User: The target is hydroxymethylglutaryl-CoA reductase from the TACK group, possibly just one domain: MAIPYVKGSLKNIDKDGDGVPDHIQFKLVNHIGSGSVYVSRVQVLVNGEDLTENTTFKIGDSPPRPAKAPGYVSSNYGDEILVEIKHNGKIGPGRHKIKLAVESSFGPYVLEFEDTI

The starting minibinder is: QKFDASKLSPKEIAEVKKAIAKLRKEGALSKKEVFEVVKLVAKMEGDEKLAERLSSPEKRKKFSSQELFELFWQLMSNSDKIEKALNQ

Folding the sequences together gives this model.
Amino acid sequence: MAIPYVKGSLKNIDKDGDGVPDHIQFKLVNHIGSGSVYVSRVQVLVNGEDLTENTTFKIGDSPPRPAKAPGYVSSNYGDEILVEIKHNGKIGPGRHKIKLAVESSFGPYVLEFEDTI
Amino acid sequence: QKFDASKLSPKEIAEVKKAIAKLRKEGALSKKEVFEVVKLVAKMEGDEKLAERLSSPEKRKKFSSQELFELFWQLMSNSDKIEKALNQ
């Protein structure tokens, strides 16, 4: 895929410092090119559960933005896209399946991958 | 979107299949590869104006980075449908 998952980047993070991981994150990379697209909808599934409301993405050096919010997205070739998903301690070590589905002005894009944390 | 494989020669069909397979395996295509495959897909769609804009290296130089981004996104978005049409 032209927005590939960075293999091995899936990890579990303790953002509130209580010793229990509460967010997962992973990286994608823009191998399409430099441009802008209107994104009308994003859906994020973790092990089949819809966690879109709990997801932010950060493109390159831009501030993080909620996945649920539609809008224009701009990116340069080679930008890393950091995806972060709040799960409140419900996701632990092991193998996890991630699905991202994007609706955009240039058509849909779907990414699925599986990795271990 | 309707993709008509009868618009392409057998050699051209093989070229599109190869490009889609490479995109899925390697996650990238070169700029030249994108131009070539998008030209052939434009022929499958009956979009003669786009195919003509992609017919020579000189004409391809007139595409902006935004236009290439859009074309490549559309190729990704339609790759399953394109491949299905080529296999029928």

How does it sit?

Model: The structures and binding outcomes here are all computational predictions, with no assay behind them. The binder docks mainly through its fifth helix. Its Phe69 lies across the target's Ile32 to Gly35, Val37 and Phe106. Its Trp73 rests among Ile32, Val37, Val102, Phe106 and Tyr109, hydrogen bonding to Ser104 and the Gly107 backbone. Binder Gln66 and Ser77 bond to the backbones of target Ser36 and Pro108, respectively.

User: Take this as the template, the best design so far. What if binder Ala51, in the third helix and without lasting target contact, goes to Val?

Model: The mutation is predicted to be harmless but no help, so the template stands. Valine also stays clear of the target, though binder Ala28 now meets target His31.

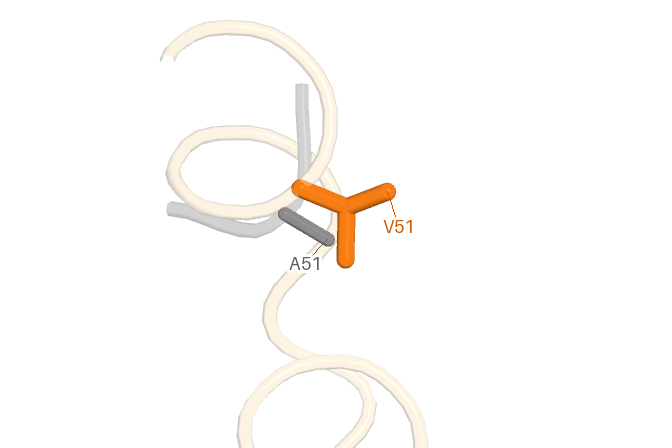
Ala51 to Val, with no target residue near enough to draw; close-ups show old side chains gray, new ones orange and target residues blue. Throughout, dashed lines are the polar contacts of just the one model drawn; some don't hold up in repeat predictions, and the text doesn't count them.

User: Fifth-helix Met76 lies against the target's Ala2, Ile32 and Tyr109. What about Met76 to Ala?

Model: Predicted affinity rises, and this becomes the template. Alanine only grazes target Met1 and Ala2, but binder Gly27 and Ala28 engage target His31, and Phe69 reaches target Ser36. Removing bulk may let the binder settle closer.

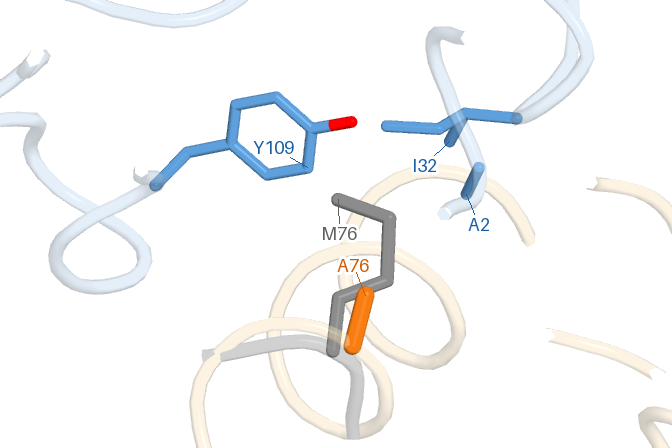
Met76 to Ala, with target Ala2, Ile32 and Tyr109.

User: Next are Phe35 to Leu and Val38 to Gly, in the binder's second helix. Neither holds a target contact.

Model: The mutant badly underperforms in silico, with no reliable docking, and is dropped. Glycine may destabilize the helix, but the two effects cannot be separated.

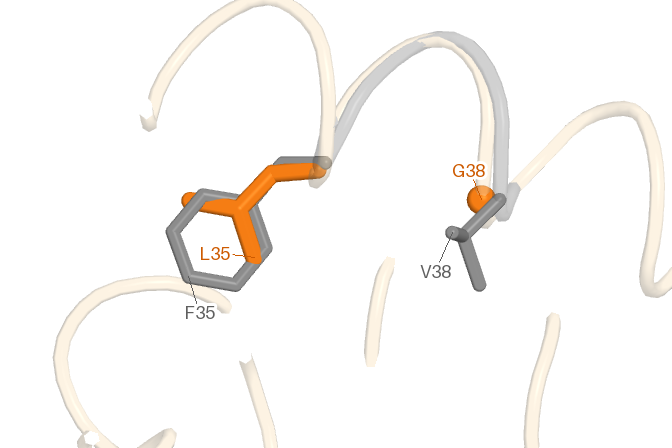
Phe35 to Leu and Val38 to Gly, with no target residue nearby.

User: How about Arg24 to Asn with Ser77 to Gly? First-helix Arg24 brushes target Met1, while Ser77 sits on target Gly107 and Pro108.

Model: Predicted affinity falls sharply, so both are discarded. The binder docks differently, with Asn24 off the target and Gly77 skimming target Ser34 and Gly35. Losing serine's hydrogen bond could matter, though neither mutation is isolated.

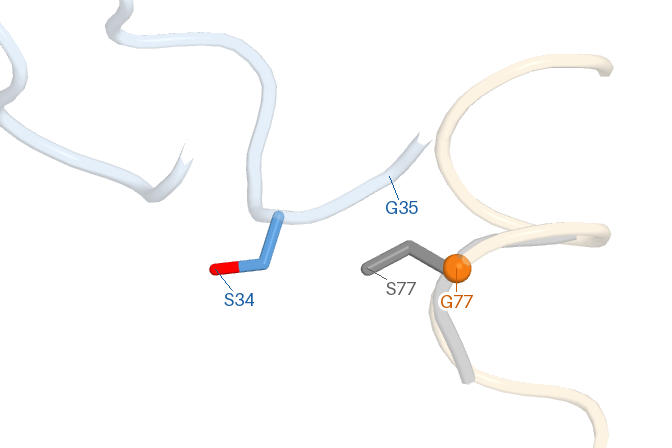
Ser77 to Gly, with target Ser34 and Gly35.

User: And Lys25 to Ala, at a first-helix position with no stable target contact?

Model: It is predicted to be very harmful, and Lys25 stays. Alanine makes no contact either, yet the binding arrangement changes. The contacts don't explain why.

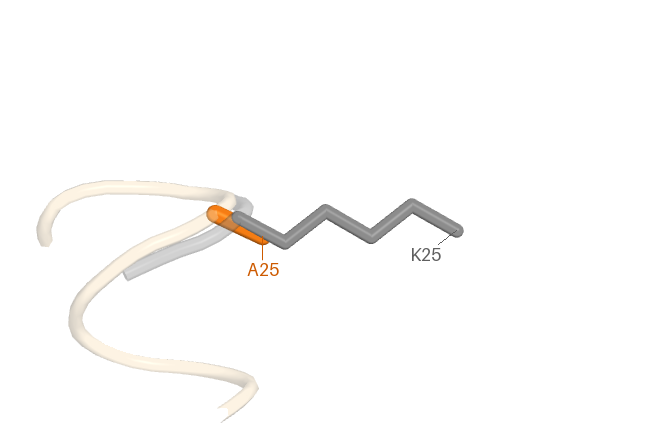
Lys25 to Ala, with no target residue nearby.

User: Ser79 is on the fifth helix but has no regular partner on the target. What does Ser79 to Ile do?

Model: It is predicted to diminish binding greatly, and the template is unchanged. No dependable complex emerges, and no lost serine contact accounts for that.

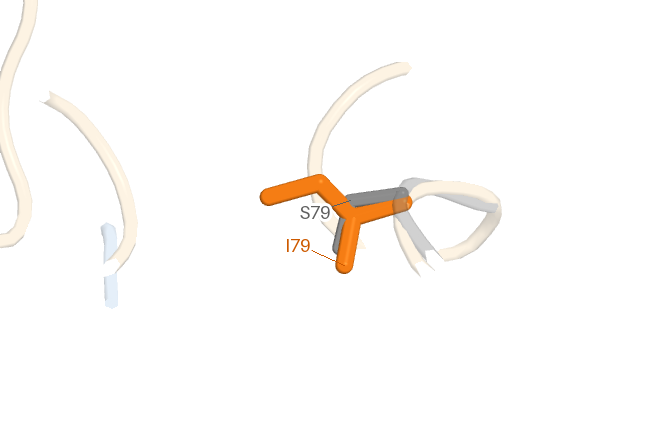
Ser79 to Ile, with no target residue nearby.

User: What about Pro57 to Ala, in the fourth helix and also off the interface?

Model: The modelled interface deteriorates severely, so proline is kept. Alanine stays off the target, but binder Leu23, Gly27 and Ser65 lose their respective holds on target Met1, His31 and Ser34. Proline's rigidity may help position the helices.

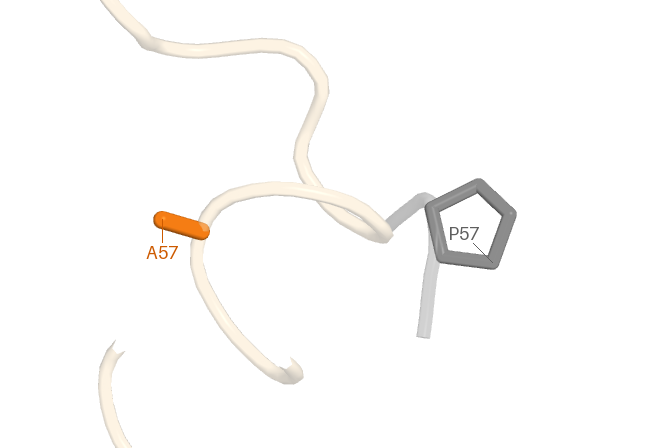
Pro57 to Ala, with no target residue nearby.

User: Gly27, in a binder loop, makes a backbone hydrogen bond to target His31. What happens with Gly27 to Leu?

Model: Predicted affinity falls steeply, and glycine remains. The binder relocates, putting Leu27 against target Tyr72. The loop may need a backbone shape that glycine adopts easily and leucine resists.

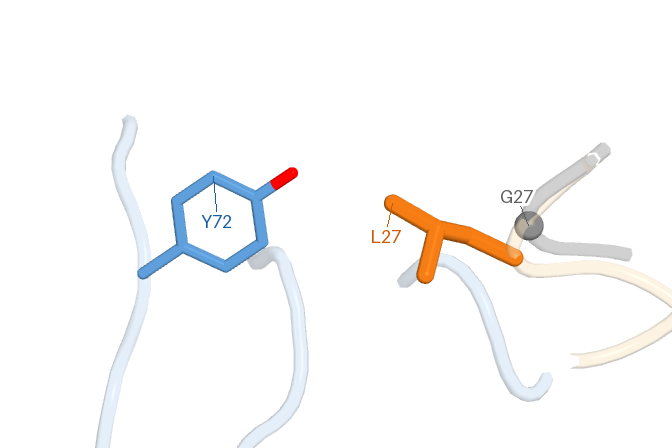
Gly27 to Leu, with target Tyr72.

User: Third-helix Glu48 has no persistent target contact. How does Glu48 to Asp fare?

Model: It underperforms in silico by a wide margin and is set aside. Aspartate makes no contact, while binder Ser65 loses target Ser34 and Phe69 loses target Ser36. The charge is the same, so aspartate's shorter reach or poorer fit in helices may be responsible.

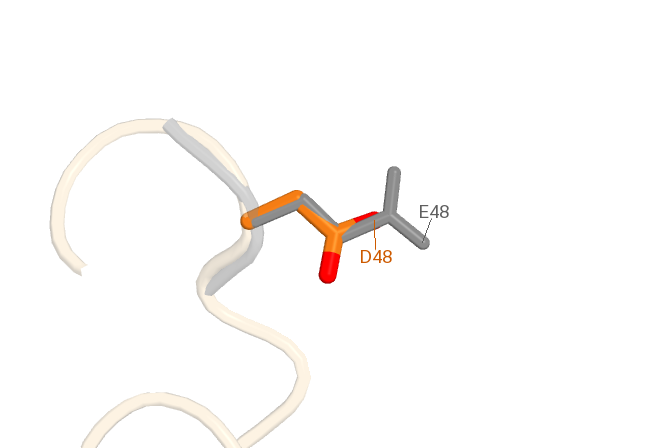
Glu48 to Asp, with no target residue nearby.

User: And Val34 to Ala? The binder's Val34 is in the second helix, without a firm target contact.

Model: The modelled interface improves, giving a new template. Ala34 and binder Phe72 now pack against target Met1, and Ala76 reaches target Tyr109. Phe72 lets go of target Ala2, and the hydrogen bonds from binder Gly27 and Ser65 disappear. The smaller side chain probably makes room for the target's N-terminal methionine.

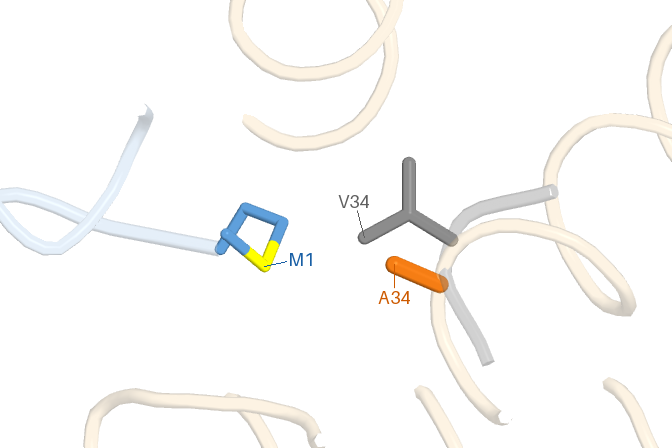
Val34 to Ala, with target Met1.

User: On this template, what about Phe35 to Leu with Ser79 to Ile? Neither old residue steadily touches the target.

Model: The pair is predicted to boost binding and is carried forward. Neither new residue engages the target, but binder Gly27 regains its bond to His31, and Leu75 replaces Ala34 against target Met1. Internal repacking is plausible. Both mutations appeared in much poorer mutants earlier, so their effect seems to depend on each other or on Ala34.

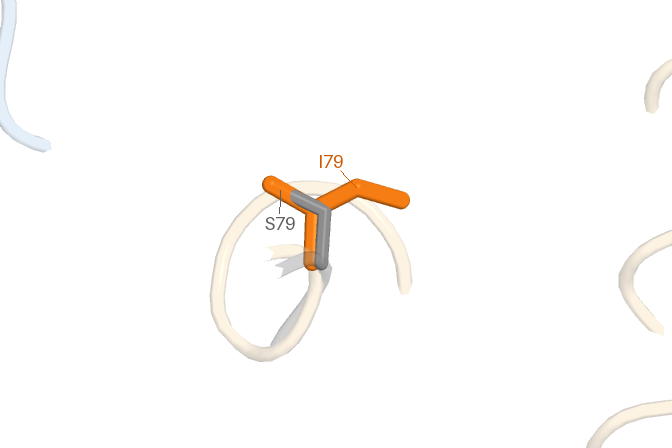
Ser79 to Ile, with no target residue nearby.

User: In the fifth helix, Glu70 leans on target Phe106 and Leu75 on target Met1. What of Glu70 to Asn plus Leu75 to Lys?

Model: Together they are predicted to be highly harmful, and neither is kept. The binder finds no convincing placement. Lysine puts a charge where leucine met a greasy methionine, and asparagine is shorter and less suited to helices than glutamate, so either could contribute.

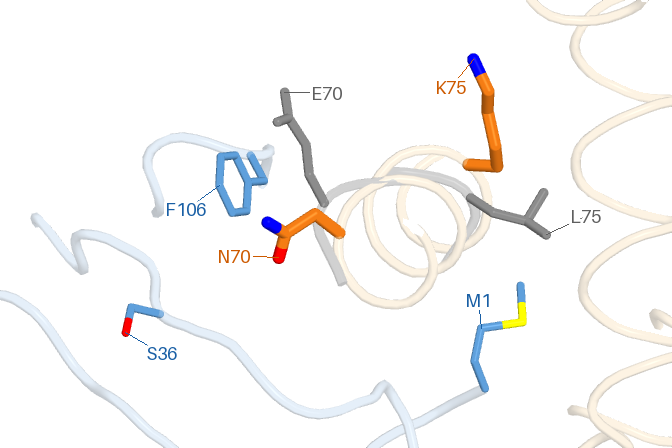
Glu70 to Asn and Leu75 to Lys on the template's pose, with target Met1, Ser36 and Phe106.

User: Gln66 hydrogen bonds to the target's Ser36 backbone. What about Gln66 to Ser?

Model: Predicted affinity falls, so glutamine stays. Serine keeps no target contact and is probably too short to make the bond. Binder Trp73 also loses target Ile3, and Ser77 loses target Gly107.

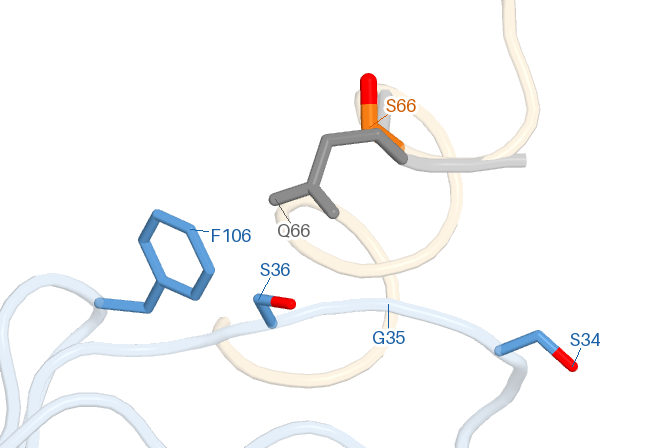
Gln66 to Ser, with target Ser34, Gly35, Ser36 and Phe106.

User: Phe69 covers the target's Ile32 through Val37, plus Phe106. How does Phe69 to Leu do?

Model: It is predicted to diminish binding drastically and is not adopted. No trustworthy complex forms. Leucine is hydrophobic too, but likely cannot cover this glycine-rich stretch as a broad, flat ring does.

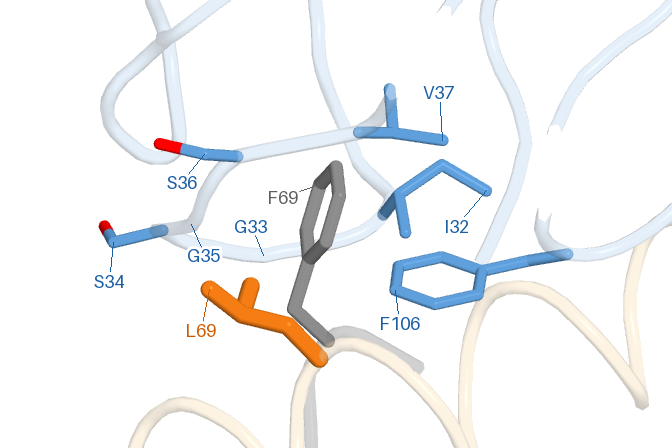
Phe69 to Leu on the template's pose, with target Ile32 through Val37 and Phe106.

User: And Gln66 to Leu, at the position that bonds to target Ser36?

Model: The modelled interface deteriorates, and the template holds. Leucine settles on target Phe106, while binder Ala34 gains target Met1 and Ser77 gains Tyr109. However, Phe69 loses target Ser36, and Trp73 loses Ile3 and its Ser104 bond. Taken with the serine mutant, this suggests position 66 needs both reach and a polar tip.

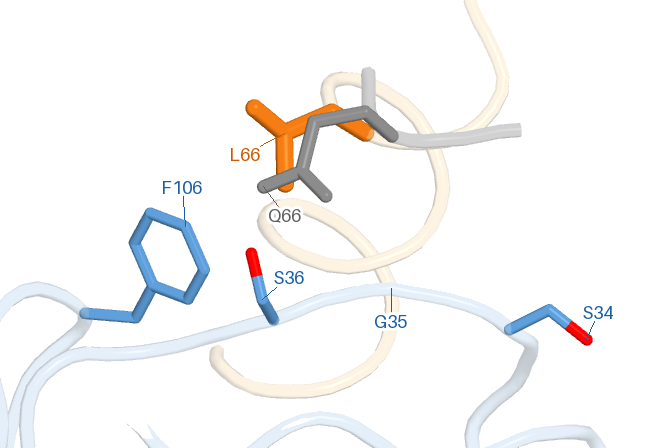
Gln66 to Leu, with target Ser34, Gly35, Ser36 and Phe106.

User: What about Trp73 to Arg with Gln74 to Glu? Trp73 touches target Ile3, Val37, Phe106 and Tyr109 and bonds to Ser104 and Gly107, while Gln74 rests on Phe106.

Model: Predicted affinity falls dramatically, and the pair is rejected. The mutant has no credible docked position. Replacing an aromatic ring with a charge in a largely hydrophobic site is the likely cause, though Glu74 may share the blame.

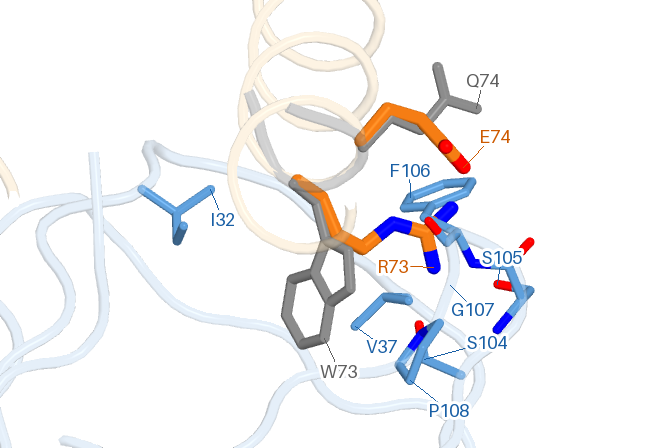
Trp73 to Arg and Gln74 to Glu on the template's pose, with target Ile32, Val37 and Ser104 through Pro108.

User: Which design is best overall, and what does this target want?

Model: The best carries Val34 to Ala, Phe35 to Leu, Met76 to Ala and Ser79 to Ile. It far outperforms the start in silico, with a confidently modelled interface. Its sequence is: QKFDASKLSPKEIAEVKKAIAKLRKEGALSKKEALEVVKLVAKMEGDEKLAERLSSPEKRKKFSSQELFELFWQLASNIDKIEKALNQ

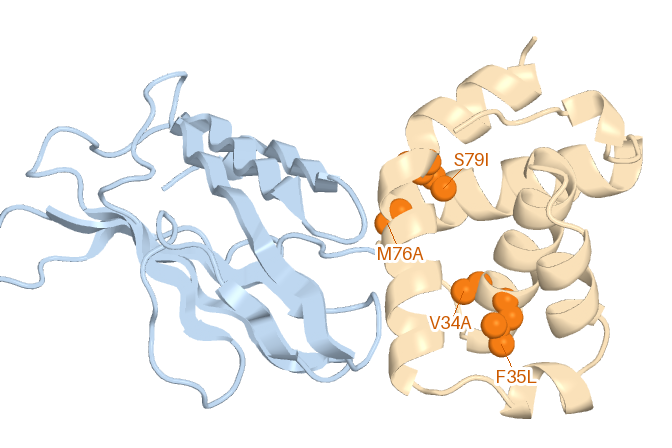
The final complex, with the target pale blue, the binder pale orange and the changed side chains as orange spheres.

The predictions favor a binder helix presenting two aromatics: Phe69 over the target's Ile32 to Val37, and Trp73 between Val37, Phe106 and Tyr109, bonding to Ser104 and Gly107. Beside them, they favor long, polar Gln66 for the target's Ser36 backbone and small Ala76 against Tyr109. The best design also keeps Ser77 for target Pro108, Glu70 and Gln74 on Phe106, and hydrophobic Leu23, Phe72 and Leu75 around Met1, though none was mutated alone.

Beyond that helix, they favor Gly27 by target His31, a small residue at binder position 34, and Leu35 and Ile79 as a pair alongside it. They argue against shrinking Phe69, shortening Gln66 or removing its polar tip, and probably against new charges at hydrophobic contacts. Positions off the interface also need care, since mutating binder Lys25, Glu48 or Pro57 greatly lowers predicted affinity.